The starting design was a 68-residue minibinder that laid its first two helices and the following loop against its target, an HTH gntR-type domain-containing protein from Actinomycetota.

Target sequence: MVITVDKLSETPLYLQLRAQVIAGIAAGELRPGDPLPSVRSLAEDLGINLHTVNKAYATLRDEGYVIMLGRRGAYVADAPADPAAGMDEAALDEELGRLAVEFKASGGTRAAFVEAALRAASDLPEGA

Starting design: SSYEEQFEQDLEWFKEELKKPHSPEELEDQIDFYFMDSEDAKDDEELRRLAIKYKGRMRKLLEERKNQ

Predicted structure:
């Protein structure tokens, strides 16, 4: 898995890191029990400060995607994410509803929204 | 130094983490993971010394919370 950041984006770097780890899990590139790089190693590779990486990993741990085992390292969580921290079907419905309303208010159509959702899903691995 | 500024940010952030209902074990695991490669850095003396210093400061804060 290759992690990159866009230092010119308005999106905070730690949220970019979080999103890429989640994307790697969704794509099947990161599997339960897989090790993650150390905070120092990732910060050096990306040219960003240690605090940013620390914050990203702590957020992922709080959301149930990562476990930290002290000096043994950090790993992709074995168990399903905590339903309260992760995205279940009810949370998915809420977010889709929010996006659909905003898209329609911006001039989007129902058909265009459905097509966008299908494109997003087609980027996911079939064996998930 | 740049590392000192980064660790000061982490210390302030960690004070906020201490207000959350994390177990002492979870916080110890986070501290140990965070500093593991920095406190052992043989190629960067400044980083190694500051990591040891700030790890100690974070552990002290955690111990103070345990006693409250």
């Amino acid at each position: 898995m290759v992690i990159t950041v866009d230092k010119l984006s308005e999106t905070p770097l730690y949220l970019q890191l979080r999103a890429q780890v989640i994307a790697g899990i969704a794509a099947g590139e990161l599997r339960p029990g897989d090790p993650l790089p150390s905070v120092r190693s990732l910060a050096e590779d990306l040219g960003i400060n240690l605090h940013t990486v620390n914050k990203a990993y702590a957020t992922l741990r709080d959301e149930g995607y990562v476990i930290m085992l002290g000096r043994r390292g950090a790993y992709v969580a074995d168990a399903p994410a905590d339903p309260a921290a992760g995205m279940d079907e009810a949370a998915l419905d809420e977010e889709l509803g929010r996006l659909a309303v905003e898209f329609k208010a911006s001039g989007g159509t129902r058909a265009a929204f459905v097509e966008a959702a299908l494109r997003a899903a087609s980027d996911l691995p079939e064996g998930a | 130094s740049s590392y000192e500024e980064q660790f000061e940010q982490d210390l302030e952030w960690f004070k906020e983490e201490l207000k959350k209902p994390h177990s002492p074990e979870e916080l110890e695991d986070q501290i140990d993971f965070y500093f593991m490669d920095s406190e052992d850095a043989k190629d960067d003396e400044e980083l190694r010394r500051l990591a040891i210093k700030y790890k100690g400061r974070m552990r002290k804060l955690l111990e103070e919370r345990k006693n409250q």

Binder helix 1 ran along target Leu50, His51 and Asn54. Helix 2 set Phe33 in a pocket lined by target residues including Val39, Tyr57 and Met68, while the acidic loop faced target Arg40 and Arg71. All structures and outcomes described here were computed, and none was tested experimentally.

## Design 1

Due to Tyr34Thr, the predicted interaction was severely undermined. In helix 2, the tyrosine had rested against target Val39, Leu50 and Asn54. The variant could not be placed reliably, perhaps because threonine is too short to cover this largely nonpolar patch.

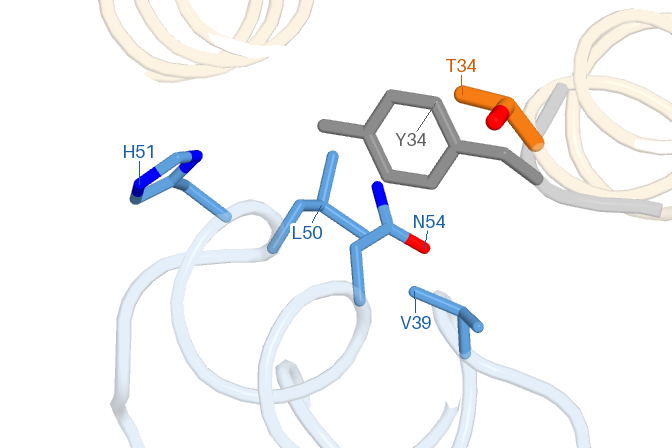
Tyr34Thr beside target Val39, Leu50 and Asn54, with the old side chain gray, the new one orange and target residues blue. In every panel, a dashed line is a polar contact in that particular model; some don't hold up in repeat predictions, and the text doesn't count them.

## Design 2

For the binder carrying Asp29Leu, Phe33Arg and Asp37Glu, modelled association was strongly disfavored relative to the working design, still the starting sequence. No dependable binding mode emerged. Putting a charge into the Phe33 pocket was a plausible cause, though not an isolated one.

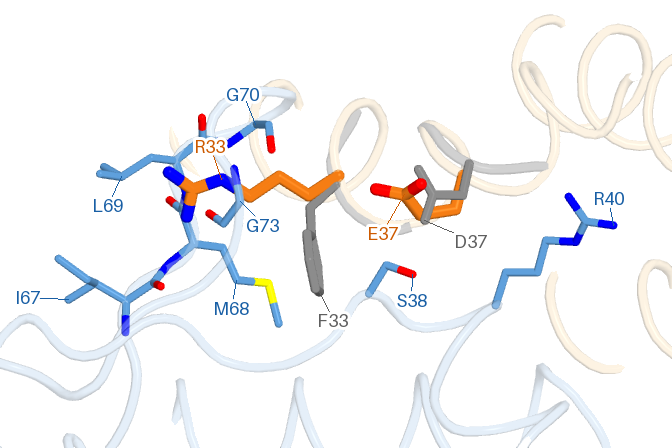
Phe33Arg and Asp37Glu, overlaid on the earlier pose, near target Ser38, Arg40 and Met68.

## Design 3

Of the working design and the Met36Lys variant, the better predicted binder was the variant. This loop residue kept its contact with target Arg71 and now also reached Gly73. The added packing may have outweighed the like charge nearby, and Lys36 was carried forward.

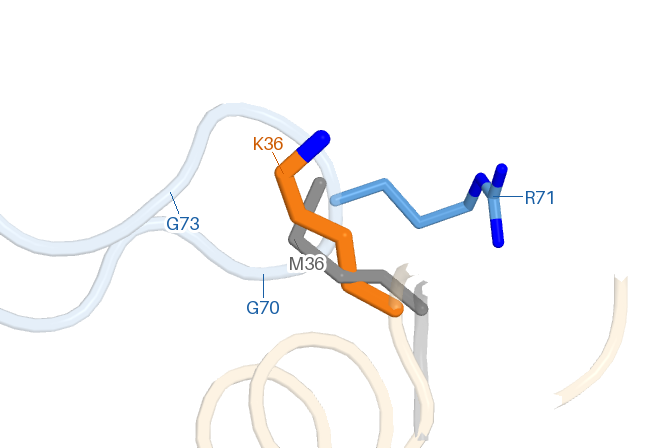
Met36Lys beside target Gly70, Arg71 and Gly73.

## Design 4

The Asp40Gln variant was expected to bind much more weakly than the working design. The neutral amide gave up a salt bridge to target Arg71, and binder Glu39 lost its own, suggesting that negative charge helped to position the loop.

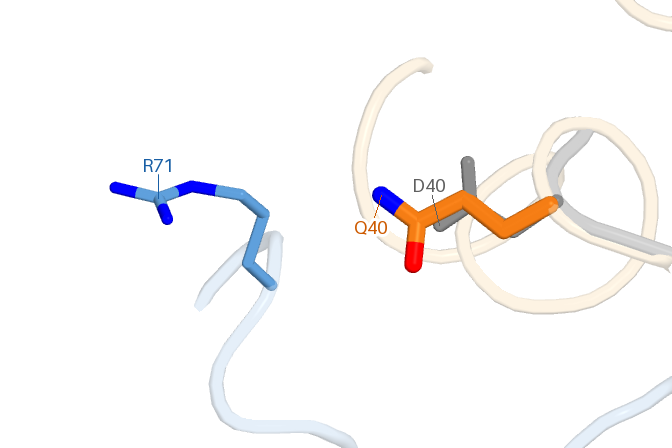
Asp40Gln near target Arg71.

## Design 5

Asp44Leu greatly undermined the computed interaction. The aspartate had only grazed target Arg40 and the leucine made no lasting contact, so direct contacts explained little. The loop may have shifted, since binder Asp37 lost its backbone hydrogen bond to that arginine.

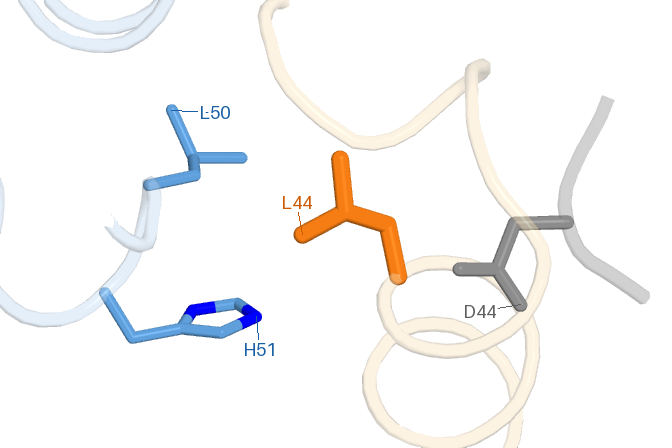
Asp44Leu, with the old binder overlaid on the new pose, and target Leu50 and His51.

## Design 6

With Gln9Leu, Asp29Glu and Ala41Ile, predicted association was heavily disfavored. The mutated positions kept their contacts, and Glu29 added a hydrogen bond to the backbone of target Gly70. However, binder Asp37 and Asp43 lost polar links to target Arg40, a change attributable to no single mutation.

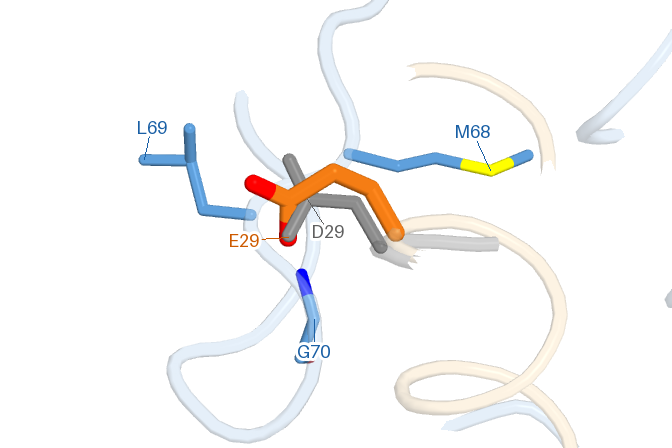
Asp29Glu beside target Met68, Leu69 and Gly70.

## Design 7

Between the working design and its Ser38Ile variant, the prediction favored the variant. The loop serine had scarcely reached target Arg40, whereas isoleucine packed against it, probably supplying useful nonpolar surface. Binder Lys36 also gained a hydrogen bond to the backbone of target Arg71. Ile38 joined the working design.

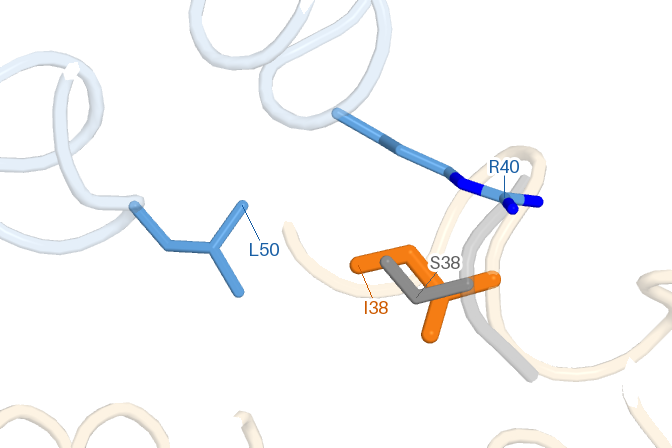
Binder Ser38Ile beside target Arg40 and Leu50.

## Design 8

The Gln9Lys variant was expected to bind on par with the working design. Both side chains leaned from helix 1 onto target His51, so the charge apparently added little, and Gln9 was kept.

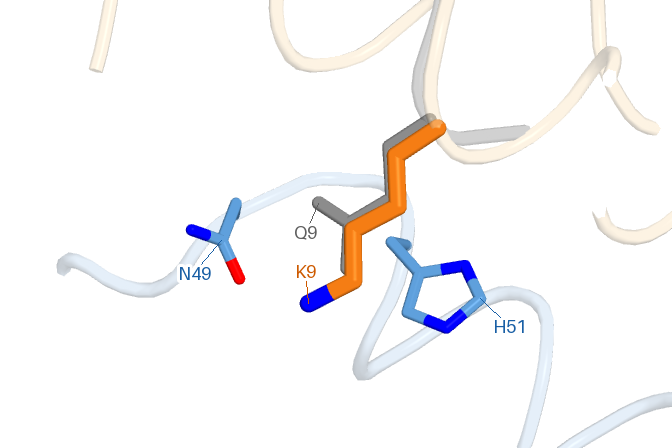
Gln9Lys beside target Asn49 and His51.

## Design 9

Due to Phe33Trp, Asp37Glu and Asp43Glu together, the modelled interaction was badly undermined, and no trustworthy complex resulted. Each mutation enlarged a side chain while preserving its character, which may have crowded the pocket or misaligned the acids facing target Ser38 and Arg40.

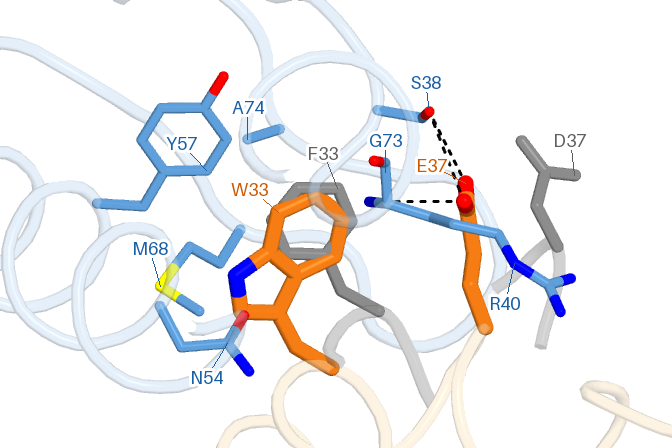
Phe33Trp and Asp37Glu with target Ser38, Arg40, Tyr57 and Met68.

## Design 10

For the binder carrying Asp29Glu, Lys36Arg and Asp37Ser, predicted association was far less favorable than for the working design. Ser37 retained the hydrogen bond to target Ser38 but not the backbone bond to Arg40, and binder Glu17 lost its salt bridge to target Arg61. These losses seemingly outweighed new hydrogen bonds from Glu29 to target Gly70.

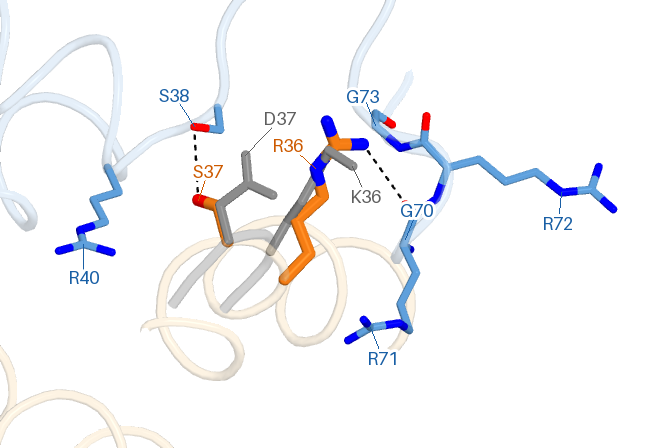
Lys36Arg and Asp37Ser near target Ser38, Arg40 and Arg71.

## Design 11

Of the working design and the variant with His22Asn, Phe33Met and Asp37Gln, the former was by far the better predicted binder. The variant's position was uncertain. His22 had been peripheral, so losing the pocket's aromatic ring or the acid beside target Ser38 seemed the likelier cause.

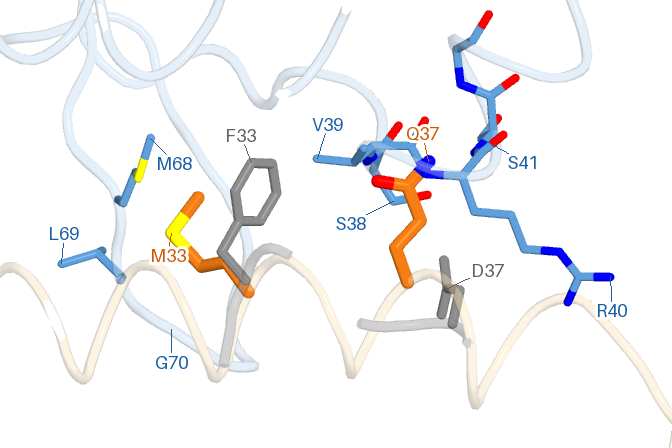
Phe33Met and Asp37Gln, overlaid on the earlier pose, near target Ser38, Val39, Arg40 and Met68.

## Design 12

The Phe33Tyr variant was expected to show far weaker binding. The ring kept its pocket contacts and gained a hydrogen bond to the backbone of target Pro37, while binder Lys36 lost its bond to target Arg71. Burying a hydroxyl may have cost more than the new bond repaid.

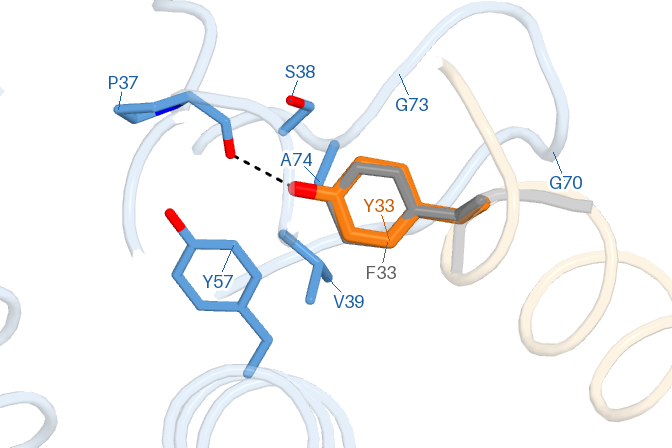
Phe33Tyr among target Pro37, Val39, Tyr57 and Ala74.

## Design 13

Lys36Met, Ile38Ser and Met58Gln sharply undermined the predicted interaction, leaving no credible arrangement of the chains. Reversing the earlier gains beside target Arg71 and Arg40 probably contributed. Met58 had no stable target contact, but its replacement might have disturbed binder helix 3.

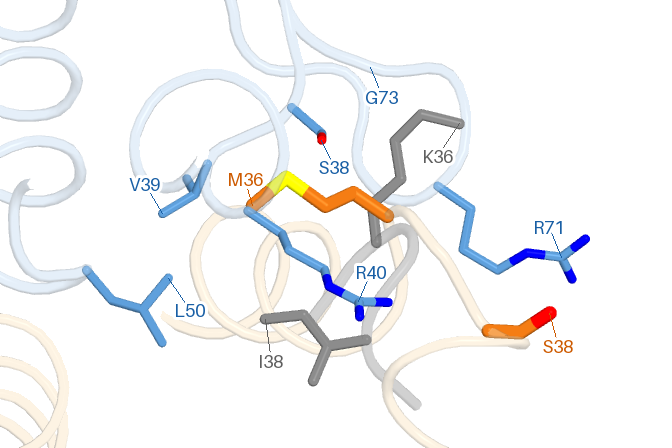
Lys36Met and Ile38Ser, overlaid on the earlier pose, near target Arg40, Leu50 and Arg71.

## Design 14

For the binder carrying Asp10Ser, Glu26Leu and Asp29Asn, computed association was favored over the working design. Ser10 kept a hydrogen bond to target His51 but released Asn54, which binder Gln30 took up. In helix 2, Leu26 lay against target Arg61, which the glutamate had only brushed, and Asn29 stayed on target Leu69 and Gly70. Their contributions could not be separated, and all three were carried forward.

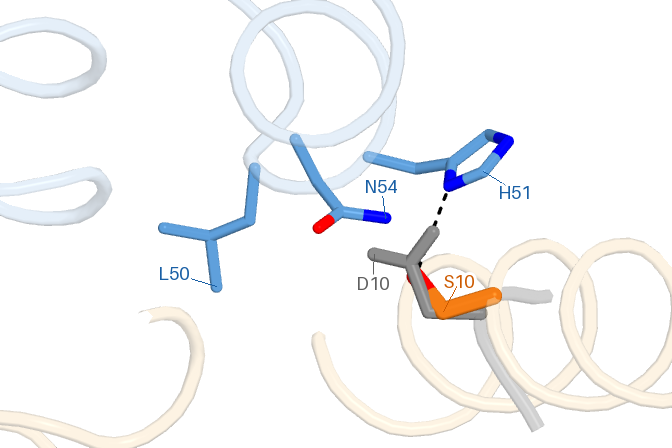
Asp10Ser beside target Leu50, His51 and Asn54.

## Design 15

Set against the Gln30Asp variant, the working design was much the better predicted binder. From helix 2, the glutamine had hydrogen-bonded to target Asn54 and Arg61 and touched Met68. The variant docked unconvincingly, presumably because the shorter aspartate could not span these partners.

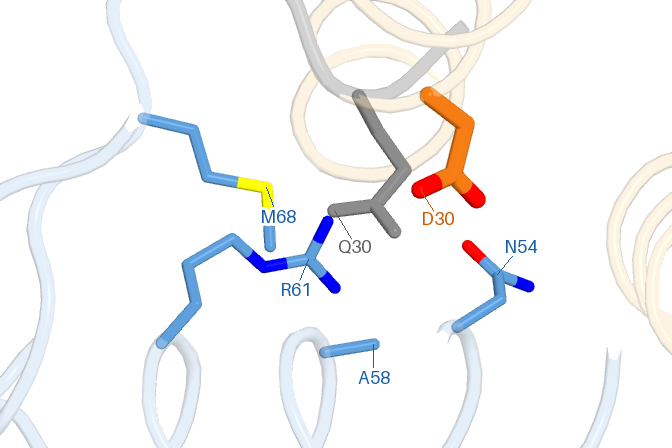
Gln30Asp, overlaid on the earlier pose, near target Asn54, Arg61 and Met68.

## Design 16

The variant with Glu17Met, Ile38Val and Leu47Glu was expected to bind far more weakly, and its placement was unresolved. The mutations removed the acid paired with target Arg61 and reduced the nonpolar surface around target Arg40, either of which could have mattered.

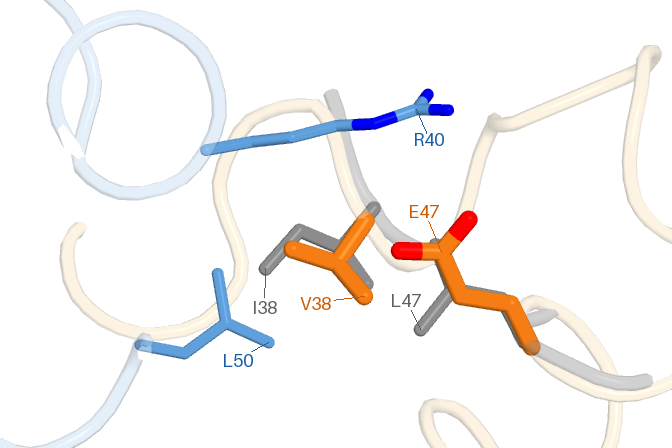
Leu47Glu and Ile38Val, overlaid on the earlier pose, near target Arg40 and Leu50.

## Design 17

Ile38Met left the predicted interaction essentially undisturbed. Methionine preserved the packing against target Arg40 and Leu50 and added Val39, suggesting that either sizeable hydrophobic residue sufficed. The working design retained Ile38.

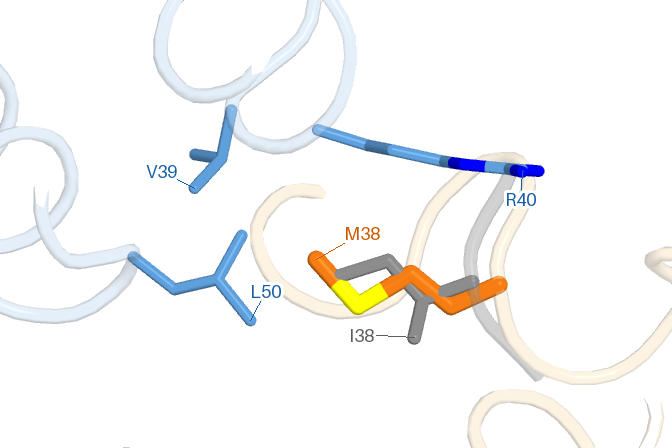
Ile38Met beside target Val39, Arg40 and Leu50.

## Design 18

With Asp43Gly, modelled association was strongly disfavored relative to the working design. The salt bridge to target Arg40 disappeared, and the flexibility of glycine may have loosened the loop further.

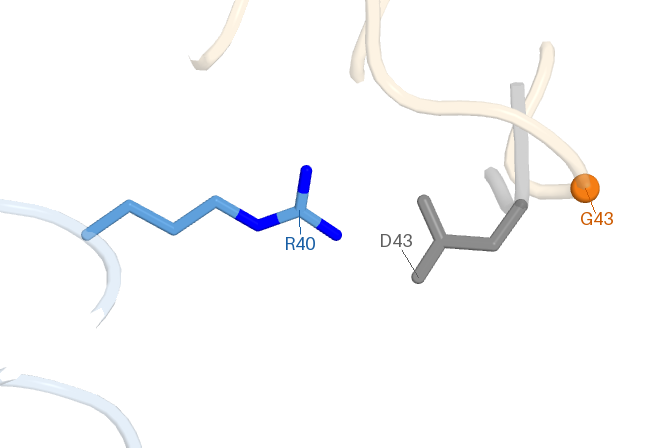
Asp43Gly near target Arg40.

## Design 19

Of the working design and the variant with Phe33Leu, Lys36Leu and Ala41Met, the better predicted binder was the working design. Leu33 reached only part of the pocket, leaving target Val39 and Tyr57, and Leu36 lacked the hydrogen bond to target Arg71. Met41 settled against target Arg40, but binder Asp43 lost its salt bridge there. Any of these changes could have contributed.

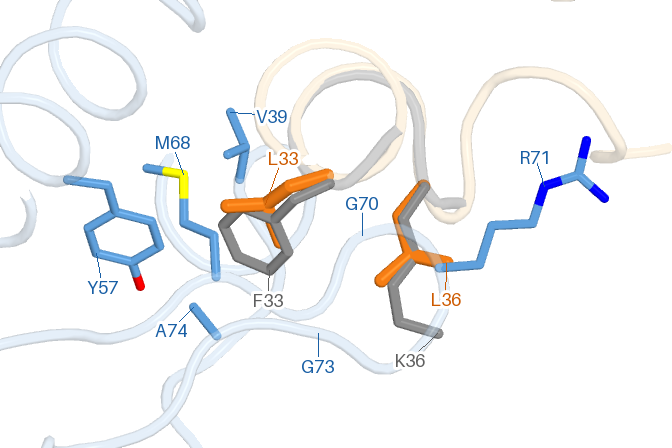
Phe33Leu and Lys36Leu near target Val39, Tyr57, Met68 and Arg71.

## The final design

Design 14 was the best overall, with a confidently modelled interface and far better predicted binding than the start. It carried Asp10Ser, Glu26Leu, Asp29Asn, Met36Lys and Ser38Ile.

Final sequence: SSYEEQFEQSLEWFKEELKKPHSPELLENQIDFYFKDIEDAKDDEELRRLAIKYKGRMRKLLEERKNQ

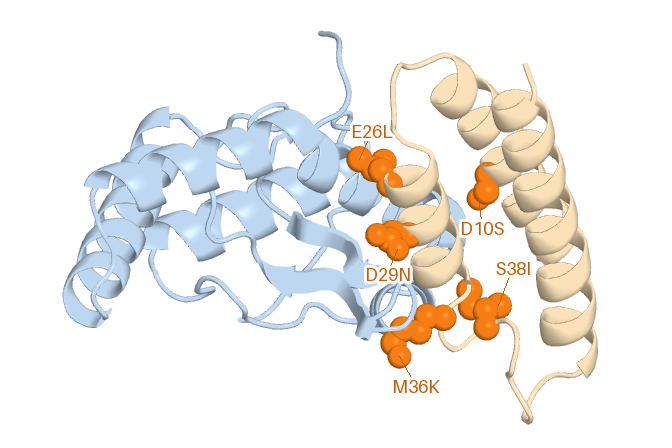
The final complex, with the target pale blue, the binder pale orange and side chains that differ from the start as orange spheres.

The predictions favored a binder anchored by helix 2, with phenylalanine at 33 in the pocket, tyrosine at 34 over target Val39 and Leu50, and glutamine at 30 linking target Asn54 and Arg61. In the binder loop, they favored lysine at 36, isoleucine or methionine at 38, and aspartate at 43 opposite target Arg40. Binder Asp40 and Asp44 were also worth keeping, although neither made a steady contact in the final model. Binder Ser10, Leu26 and Asn29 were favored as a group, while position 9 tolerated lysine.

The predictions weighed against shortening binder residue 30 or 34, adding a hydroxyl at 33, or stripping acids from the loop. Other replacements at 33, and all those at 37, fared poorly too, but were seen only alongside other mutations.